User: The target is the UPF0434 protein CMJ21_06070 from Phycisphaerae.

Target sequence: MTEQIENRKSQITGSLDFELLEILVCPLTRSPLRQEGGELVGEVGGLRYPIREGIPILLIEEAALPDGVESLDAFKQRYADKIPQ

Starting nanobody binder, numbered sequentially along the chain: EVQLVESGGGLVQPGGSLRLSCAASGFTLSNSIIGWFRQAPGQEREFVAWIAIANGLTYYSDSAKGRFTISRDNAKNTVYLQMNSLKPEDTGVYFCAKLEMSSKGTMQWHSWGQGTQVTVSS

Modelled complex:
């Protein structure tokens, strides 16, 4: 009977979907995303995020910079008024 | 409890169409991300498409893009996969699942349904 208790705990902790709406945005600008090719691209500034086996990898360090932007610092300066905080 | 039930599979000829349904019970889809996967005999489960219910954002695999459309009907608590221009390589069992945050803070596909068989054969 101990197996049933462990299964219930796993099921309970695995249903944290209330945060997914807040996560499915560009993690830096918090702008909406759209699909371009095999990536999700932020509508503000154009940071590009990979998807692996259907799972969005929404980490700033995994993002590809848009054309014409040489570094993350340059991006942050160029779009400073679009970055909440 | 959270349950997803797939339906709408069947036998269809190449070039045909099918609409699959993923009906949710035990929760409201409102903030969920629901995905479709498929598994052909002897193959690993393959991602097809997902939809974020709250804002309608969709994402398609290369094999689905242009031929398949994922959509939602919030009143029926259901996600659909419209499959057009079907090919024999689309044959397999189609599953829907819910993307969830694990207790370790990673995203995982959970709440897999039982699947619905799609067979594309001439």
């Amino acid at each position: 009977m101990t197996e049933q208790i462990e299964n219930r705990k796993s099921q309970i902790t695995g249903s944290l979907d209330f945060e997914l709406l807040e996560i499915l945005v560009c993690p830096l600008t918090r702008s909406p995303l759209r699909q371009e090719g095999g990536e999700l691209v932020g509508e503000v500034g154009g940071l590009r995020y990979p998807i692996r086996e259907g799972i969005p990898i929404l980490l700033i360090e995994e993002a590809a910079l848009p054309d014409g932007v040489e570094s993350l610092d340059a991006f942050k300066q160029r779009y400073a008024d679009k970055i909440p905080q | 409890e959270v349950q997803l039930v797939e339906s709408g599979g069947g036998l269809v000829q190449p070039g045909g169409s099918l609409r699959l349904s993923c009906a949710a019970s035990g929760f409201t889809l409102s903030n969920s991300i629901i995905g479709w996967f498929r598994q052909a005999p002897g193959q690993e489960r393959e991602f097809v498409a997902w939809i974020a219910i709250a804002n309608g954002l969709t994402y398609y695999s290369d094999s689905a893009k242009g031929r398949f459309t994922i959509s939602r009907d919030n009143a029926k608590n259901t996600v659909y996969l419209q499959m057009n221009s079907l090919k024999p390589e689309d044959t397999g069992v189609y599953f829907c699942a819910k993307l969830e945050m694990s207790s370790k803070g990673t995203m995982q596909w959970h709440s897999w349904g039982q699947g619905t068989q799609v067979t594309v054969s001439s």

All structures and binding effects here are computed from modelled interfaces rather than measured.

Could you help me understand the effect of the binder replacement S32Y on how well it recognises the target?

Reply: Predicted recognition looks essentially the same, so the starting design remains the running best. Binder S32, in CDR1, has no consistent contact, while tyrosine reaches target D17. An aromatic ring probably gains little by resting against a charged side chain.

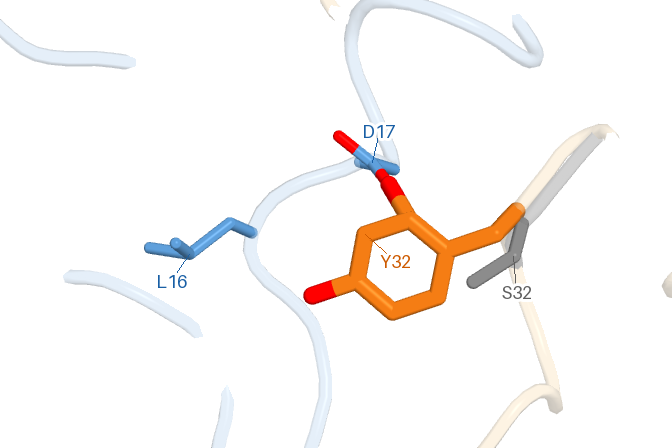
S32Y beside target L16 and D17, with the old side chain gray, the new one orange and target residues blue. Here and below, any dashes link polar atoms that lie close in one sampled model; the text goes by what most predictions agree on, which may be fewer bonds.

User: Is I33Y expected to be affinity-enhancing or affinity-reducing?

Reply: It is expected to be strongly reducing. Binder I33, in CDR1, makes a hydrophobic contact with target L24, and the tyrosine variant cannot be placed reliably on the target. The larger ring may not fit, so isoleucine stays.

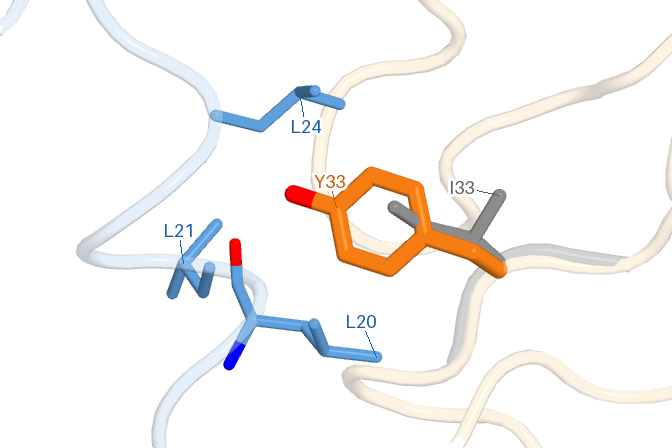
I33Y laid onto the earlier pose, near target L20, L21 and L24.

User: Does Y59V+E100Q give the target a stronger partner than the running best?

Reply: No, an equivalent one is predicted, and the pair is not kept. Binder Y59, in CDR2, lies against target Q35, G38, L40 and I51 and hydrogen-bonds to the G38 backbone. The variant adopts a different pose, where valine only grazes target I23, V25 and R30. In CDR3, binder E100 has no stable contact, but glutamine hydrogen-bonds to the backbone of target E53 and meets target G54, which may offset the loss.

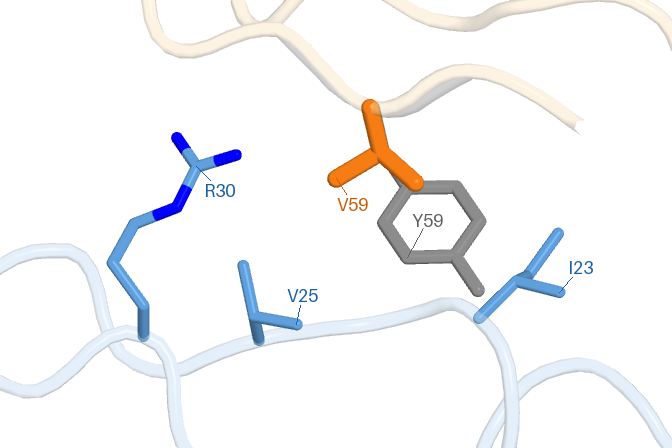
Y59V with target I23, V25 and R30, the old binder laid onto the new pose.

User: Is A54G likely to be harmful to binding?

Reply: No, a large benefit is predicted, and this becomes the running best. Binder A54, in CDR2, presses against target helix residue L21, whereas glycine only brushes it. Having no side chain, glycine permits backbone shapes that other residues resist, which may let the loop settle better beside the helix.

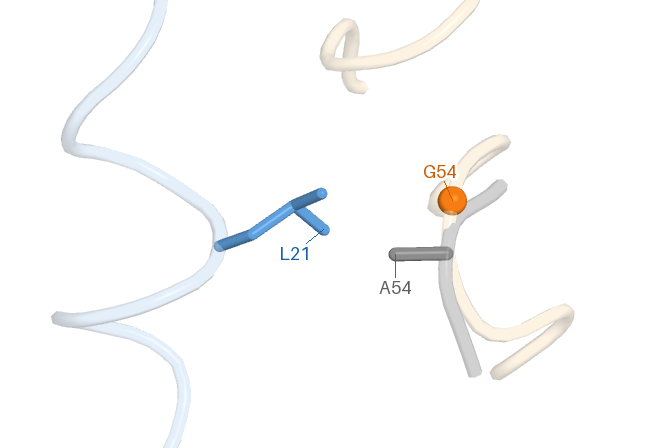
A54G beside target L21.

User: Good or bad for binding: W109I?

Reply: Very bad, by prediction, so W109 stays. This CDR3 tryptophan covers target loop residues G54 and I55, and with isoleucine no dependable binding arrangement emerges. The target's glycine leaves its backbone accessible, which probably suits a broad, flat ring better than a branched chain.

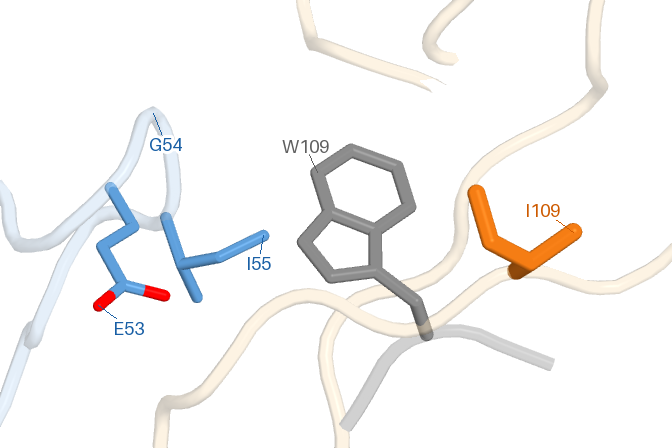
W109I with target E53, G54 and I55.

User: How does the binder replacement G54L affect recognition of the target?

Reply: Recognition is predicted to suffer, so glycine stays. Leucine turns glycine's faint contact with target L21 into real packing, yet the design is worse. Alanine and leucine both pack there and both trail glycine, suggesting that loop freedom matters more than this hydrophobic contact.

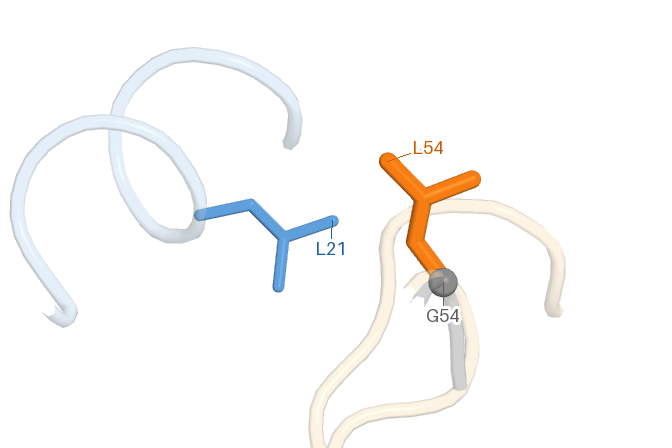
Binder G54L beside target L21.

User: Should Y59G enhance affinity or reduce it?

Reply: It is expected to reduce it sharply and is not kept. Glycine can supply neither the tyrosine's packing against target Q35, G38, L40 and I51 nor its hydrogen bond to the G38 backbone. The variant has no reliable pose, consistent with the loss of an anchor.

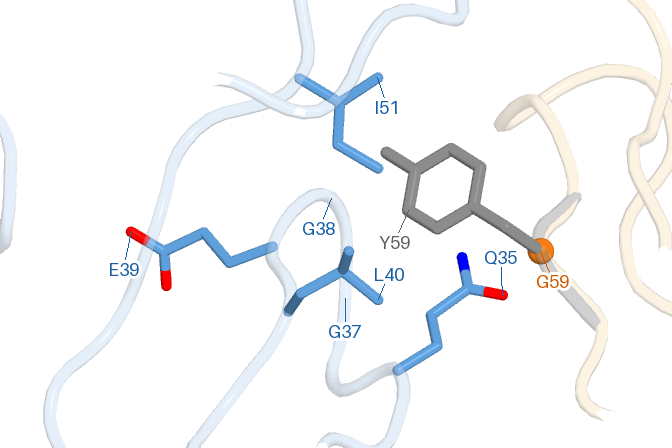
Y59G laid onto the earlier pose, near target Q35, G38, L40 and I51.

User: Would W109Y make a stronger partner than the running best?

Reply: No, a much weaker one is predicted, so tryptophan stays. Tyrosine still sits against target G54 and I55 and even hydrogen-bonds to the backbone of that glycine, but the pose shifts. These contacts do not explain the drop, although tryptophan's larger ring may hold the binder in a better orientation.

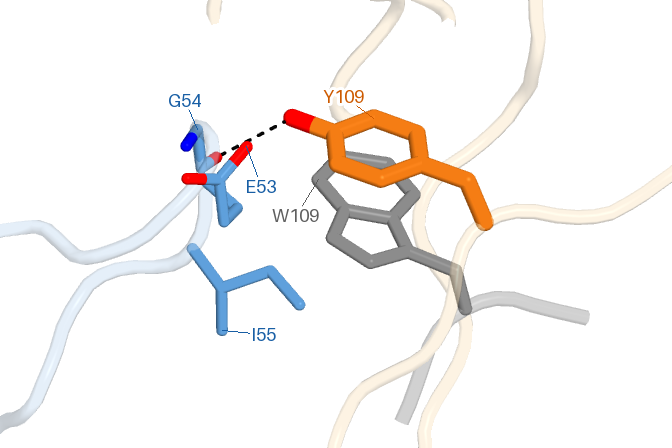
W109Y with target E53, G54 and I55.

User: Is Y59I likely to harm binding?

Reply: Yes, severe harm is predicted, and Y59 stays. The pose shifts, and isoleucine meets target V25 instead of the tyrosine's site around L40 and I51. Binder W50 also loses target L40, and binder W109 loses target G54. The tyrosine thus seems to position other parts of the interface in a way that hydrophobicity alone cannot.

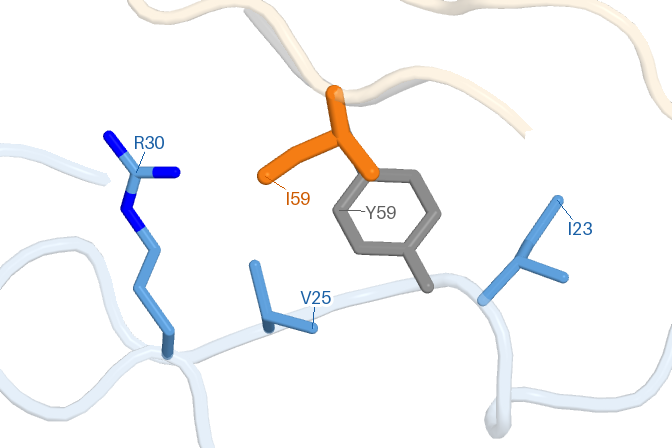
Y59I with target I23, V25 and R30, the old binder laid onto the new pose.

User: Is I53G good or bad for binding?

Reply: Good, by prediction, and it joins A54G in the running best. Binder I53, in CDR2, has no lasting contact, and glycine only skims target L21. The more substantial changes are in CDR1, where binder N31 now rests on target F18 and binder S32 hydrogen-bonds to target D17. A second glycine may let the neighbouring loop approach the target helix.

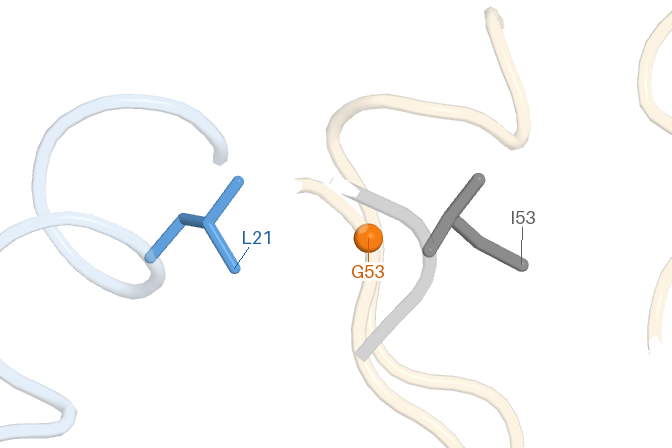
I53G beside target L21.

User: What does W50F do to recognition of the target?

Reply: Modelled recognition suffers, so W50 stays. This CDR2 tryptophan contacts target L24, L40, G54 and P56 and hydrogen-bonds to the backbone of target G54. Phenylalanine, smaller and lacking the ring NH, keeps only L24 and P56. Binder I33 gains target L24 and binder L57 gains target L40, but binder I33, L99 and M101 all lose target L20. The rearrangement apparently fails to compensate.

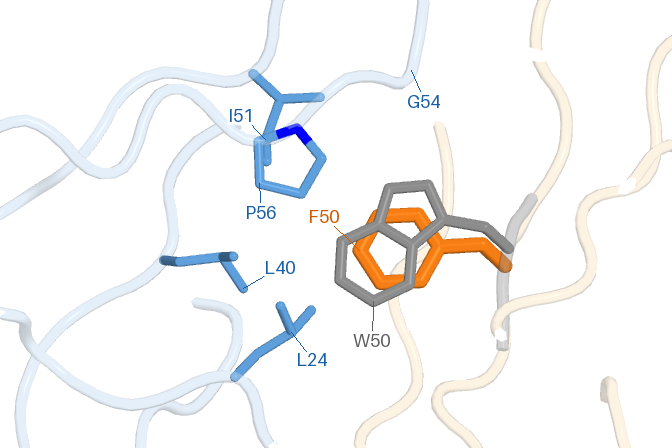
W50F among target L24, L40, I51, G54 and P56.

User: Is A52T expected to raise affinity or lower it?

Reply: It is expected to lower it greatly, so alanine stays. Binder A52, in CDR2, lightly touches target L21 and L24, while the threonine variant has no trustworthy placement. There may be too little room for a branched, polar side chain beside those leucines. A light contact need not mean spare space.

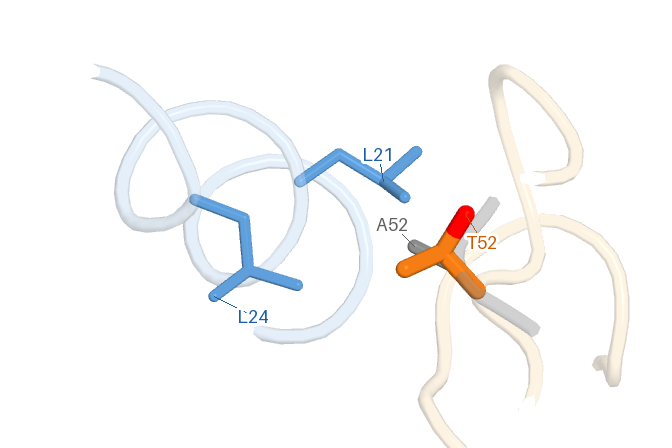
A52T beside target L21 and L24.

User: Does the target get a stronger partner with Y59S?

Reply: No, the prediction is a far weaker one, and it is set aside. Serine retains a hydroxyl but is probably too short to reach the target G38 backbone or cover L40 and I51 as tyrosine does. The variant cannot be positioned with confidence, so its own contacts are unknown.

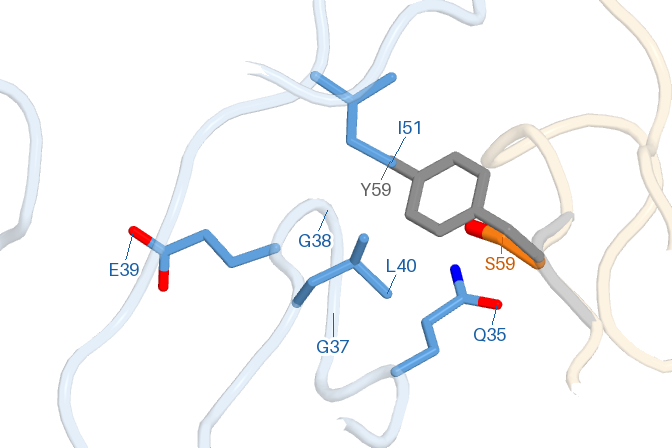
Y59S laid onto the earlier pose, near target Q35, G38, L40 and I51.

User: Is L57D+Y59R likely to be harmful?

Reply: Yes, it is predicted to be very harmful, and neither replacement is kept. Binder L57, in CDR2, nestles against target L24 and L33, while Y59 covers the site around target L40 and I51. With both charged, no credible pose emerges. Burying charges on this largely hydrophobic surface is probably costly, though the trial cannot divide the blame.

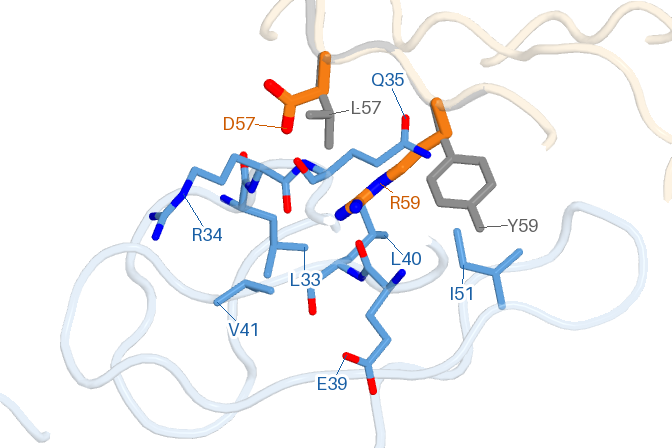
L57D+Y59R laid onto the earlier pose, near target L33, Q35, L40 and I51.

User: Good or bad for binding: G54Y+K98D?

Reply: Very bad in the prediction, so the running best stands. Tyrosine leans on target L21 and L24, where glycine only grazes L21. Binder K98, in CDR3, forms a salt bridge with target D17, whereas aspartate pairs with target K9 in a shifted pose.

Binder I33 and M107 gain target L24 and P56 respectively, but binder N31, S32 and L57 lose target F18, D17 and L24. The added bulk, the reversed charge or both could be responsible.

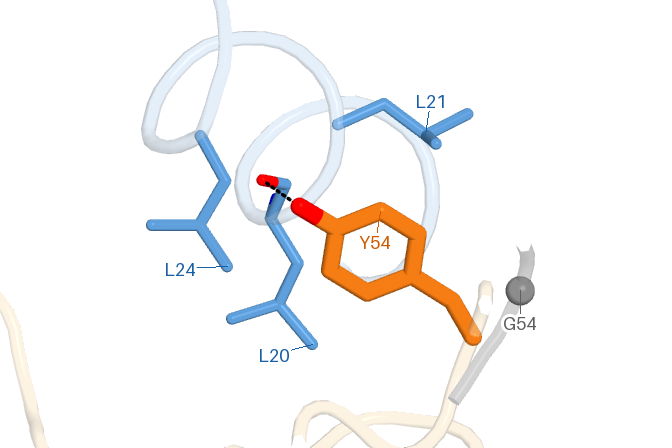
Binder G54Y with target L20, L21 and L24.

User: How well does the binder recognise the target with G53A?

Reply: Predicted recognition suffers badly, so G53 stays. Alanine loses glycine's light touch on target L21, and binder N31 loses target F18, although binder I33 gains target L24. Since both small alanine and bulky isoleucine trail glycine, backbone freedom is a likelier explanation than size alone.

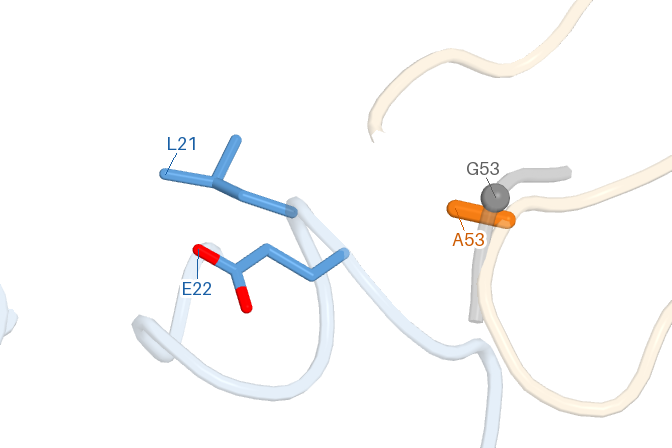
G53A near target L21 and E22.

User: Is I33V+Q108Y expected to enhance or reduce affinity?

Reply: It is expected to enhance it, and both replacements enter the running best. Binder I33 rests on target L20 at this stage, while the smaller valine lightly touches L20, L21 and L24. Position 108, in CDR3, only brushes target I55 with either side chain. Binder M107 loses target L20, and binder E100 comes near the like-charged target D17. These contacts do not explain the gain, and neither replacement can be credited alone.

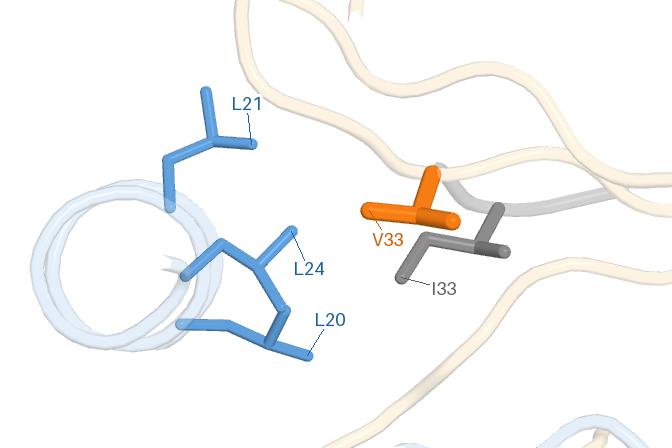
I33V beside target L20, L21 and L24.

User: Could you check whether S32T+E100D gives a stronger partner than the running best?

Reply: It is predicted to give an equivalent one and is not kept. Binder S32 hydrogen-bonds to target D17, whereas threonine simply rests against it. Shortening binder E100 to aspartate leaves a negative charge near D17, so any repulsion probably persists.

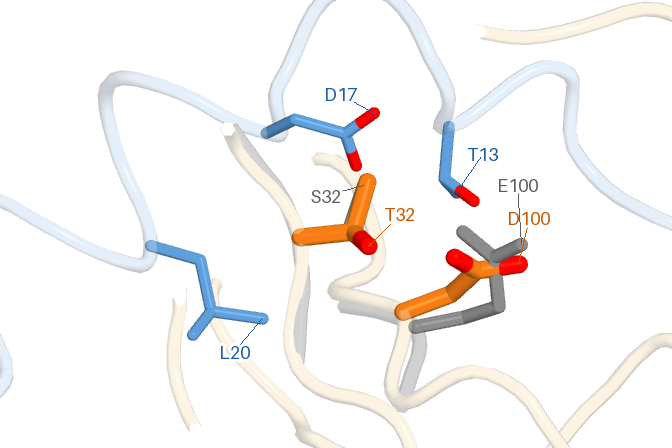
S32T+E100D with target T13, D17 and L20.

User: Which design is best overall?

Reply: The one carrying I33V+I53G+A54G+Q108Y. It is predicted to bind far better than the start, and its interface is modelled with confidence.

Final sequence: EVQLVESGGGLVQPGGSLRLSCAASGFTLSNSVIGWFRQAPGQEREFVAWIAGGNGLTYYSDSAKGRFTISRDNAKNTVYLQMNSLKPEDTGVYFCAKLEMSSKGTMYWHSWGQGTQVTVSS

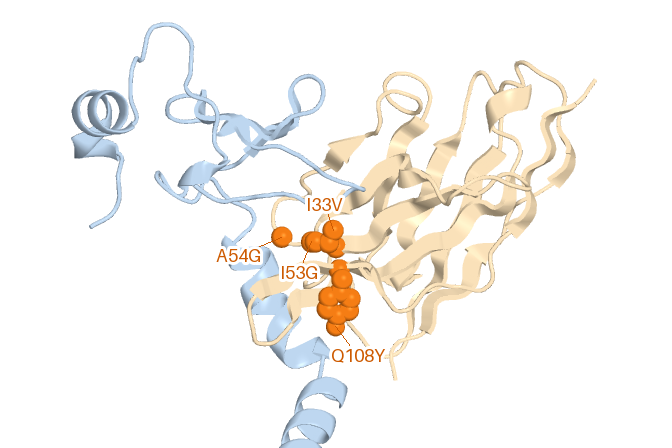
The final complex, with the target pale blue, the binder pale orange and side chains that differ from the start as orange spheres.

User: What does this target want from a binder?

Reply: The predictions favor large aromatic side chains that combine packing with hydrogen bonds to the target backbone. In the final design, binder W50 covers target L40, G54 and P56 and bonds to G54. Binder Y59 lies on target Q35, L40 and I51 and bonds to G38. Binder W109 covers target G54 and I55 and bonds to E53.

Hydrophobic contacts surround them, with binder L57 on target L33, binder L99 and M101 on target L20, and binder M107 on target I23 and I55. Target D17 takes a hydrogen bond from binder S32 and a salt bridge from binder K98, though their separate worth is uncertain. Near the target helix, the predictions favor small binder residues: alanine at 52, glycine at 53 and 54, and valine at 33 when paired with Y108.

They disfavor smaller side chains at 50 and 109, tyrosine at 33, larger residues at 52 to 54, and charges at 57 and 59 together. Replacing Y59 is also best avoided, since it is tolerated only as valine alongside E100Q, in a different pose and with no predicted gain.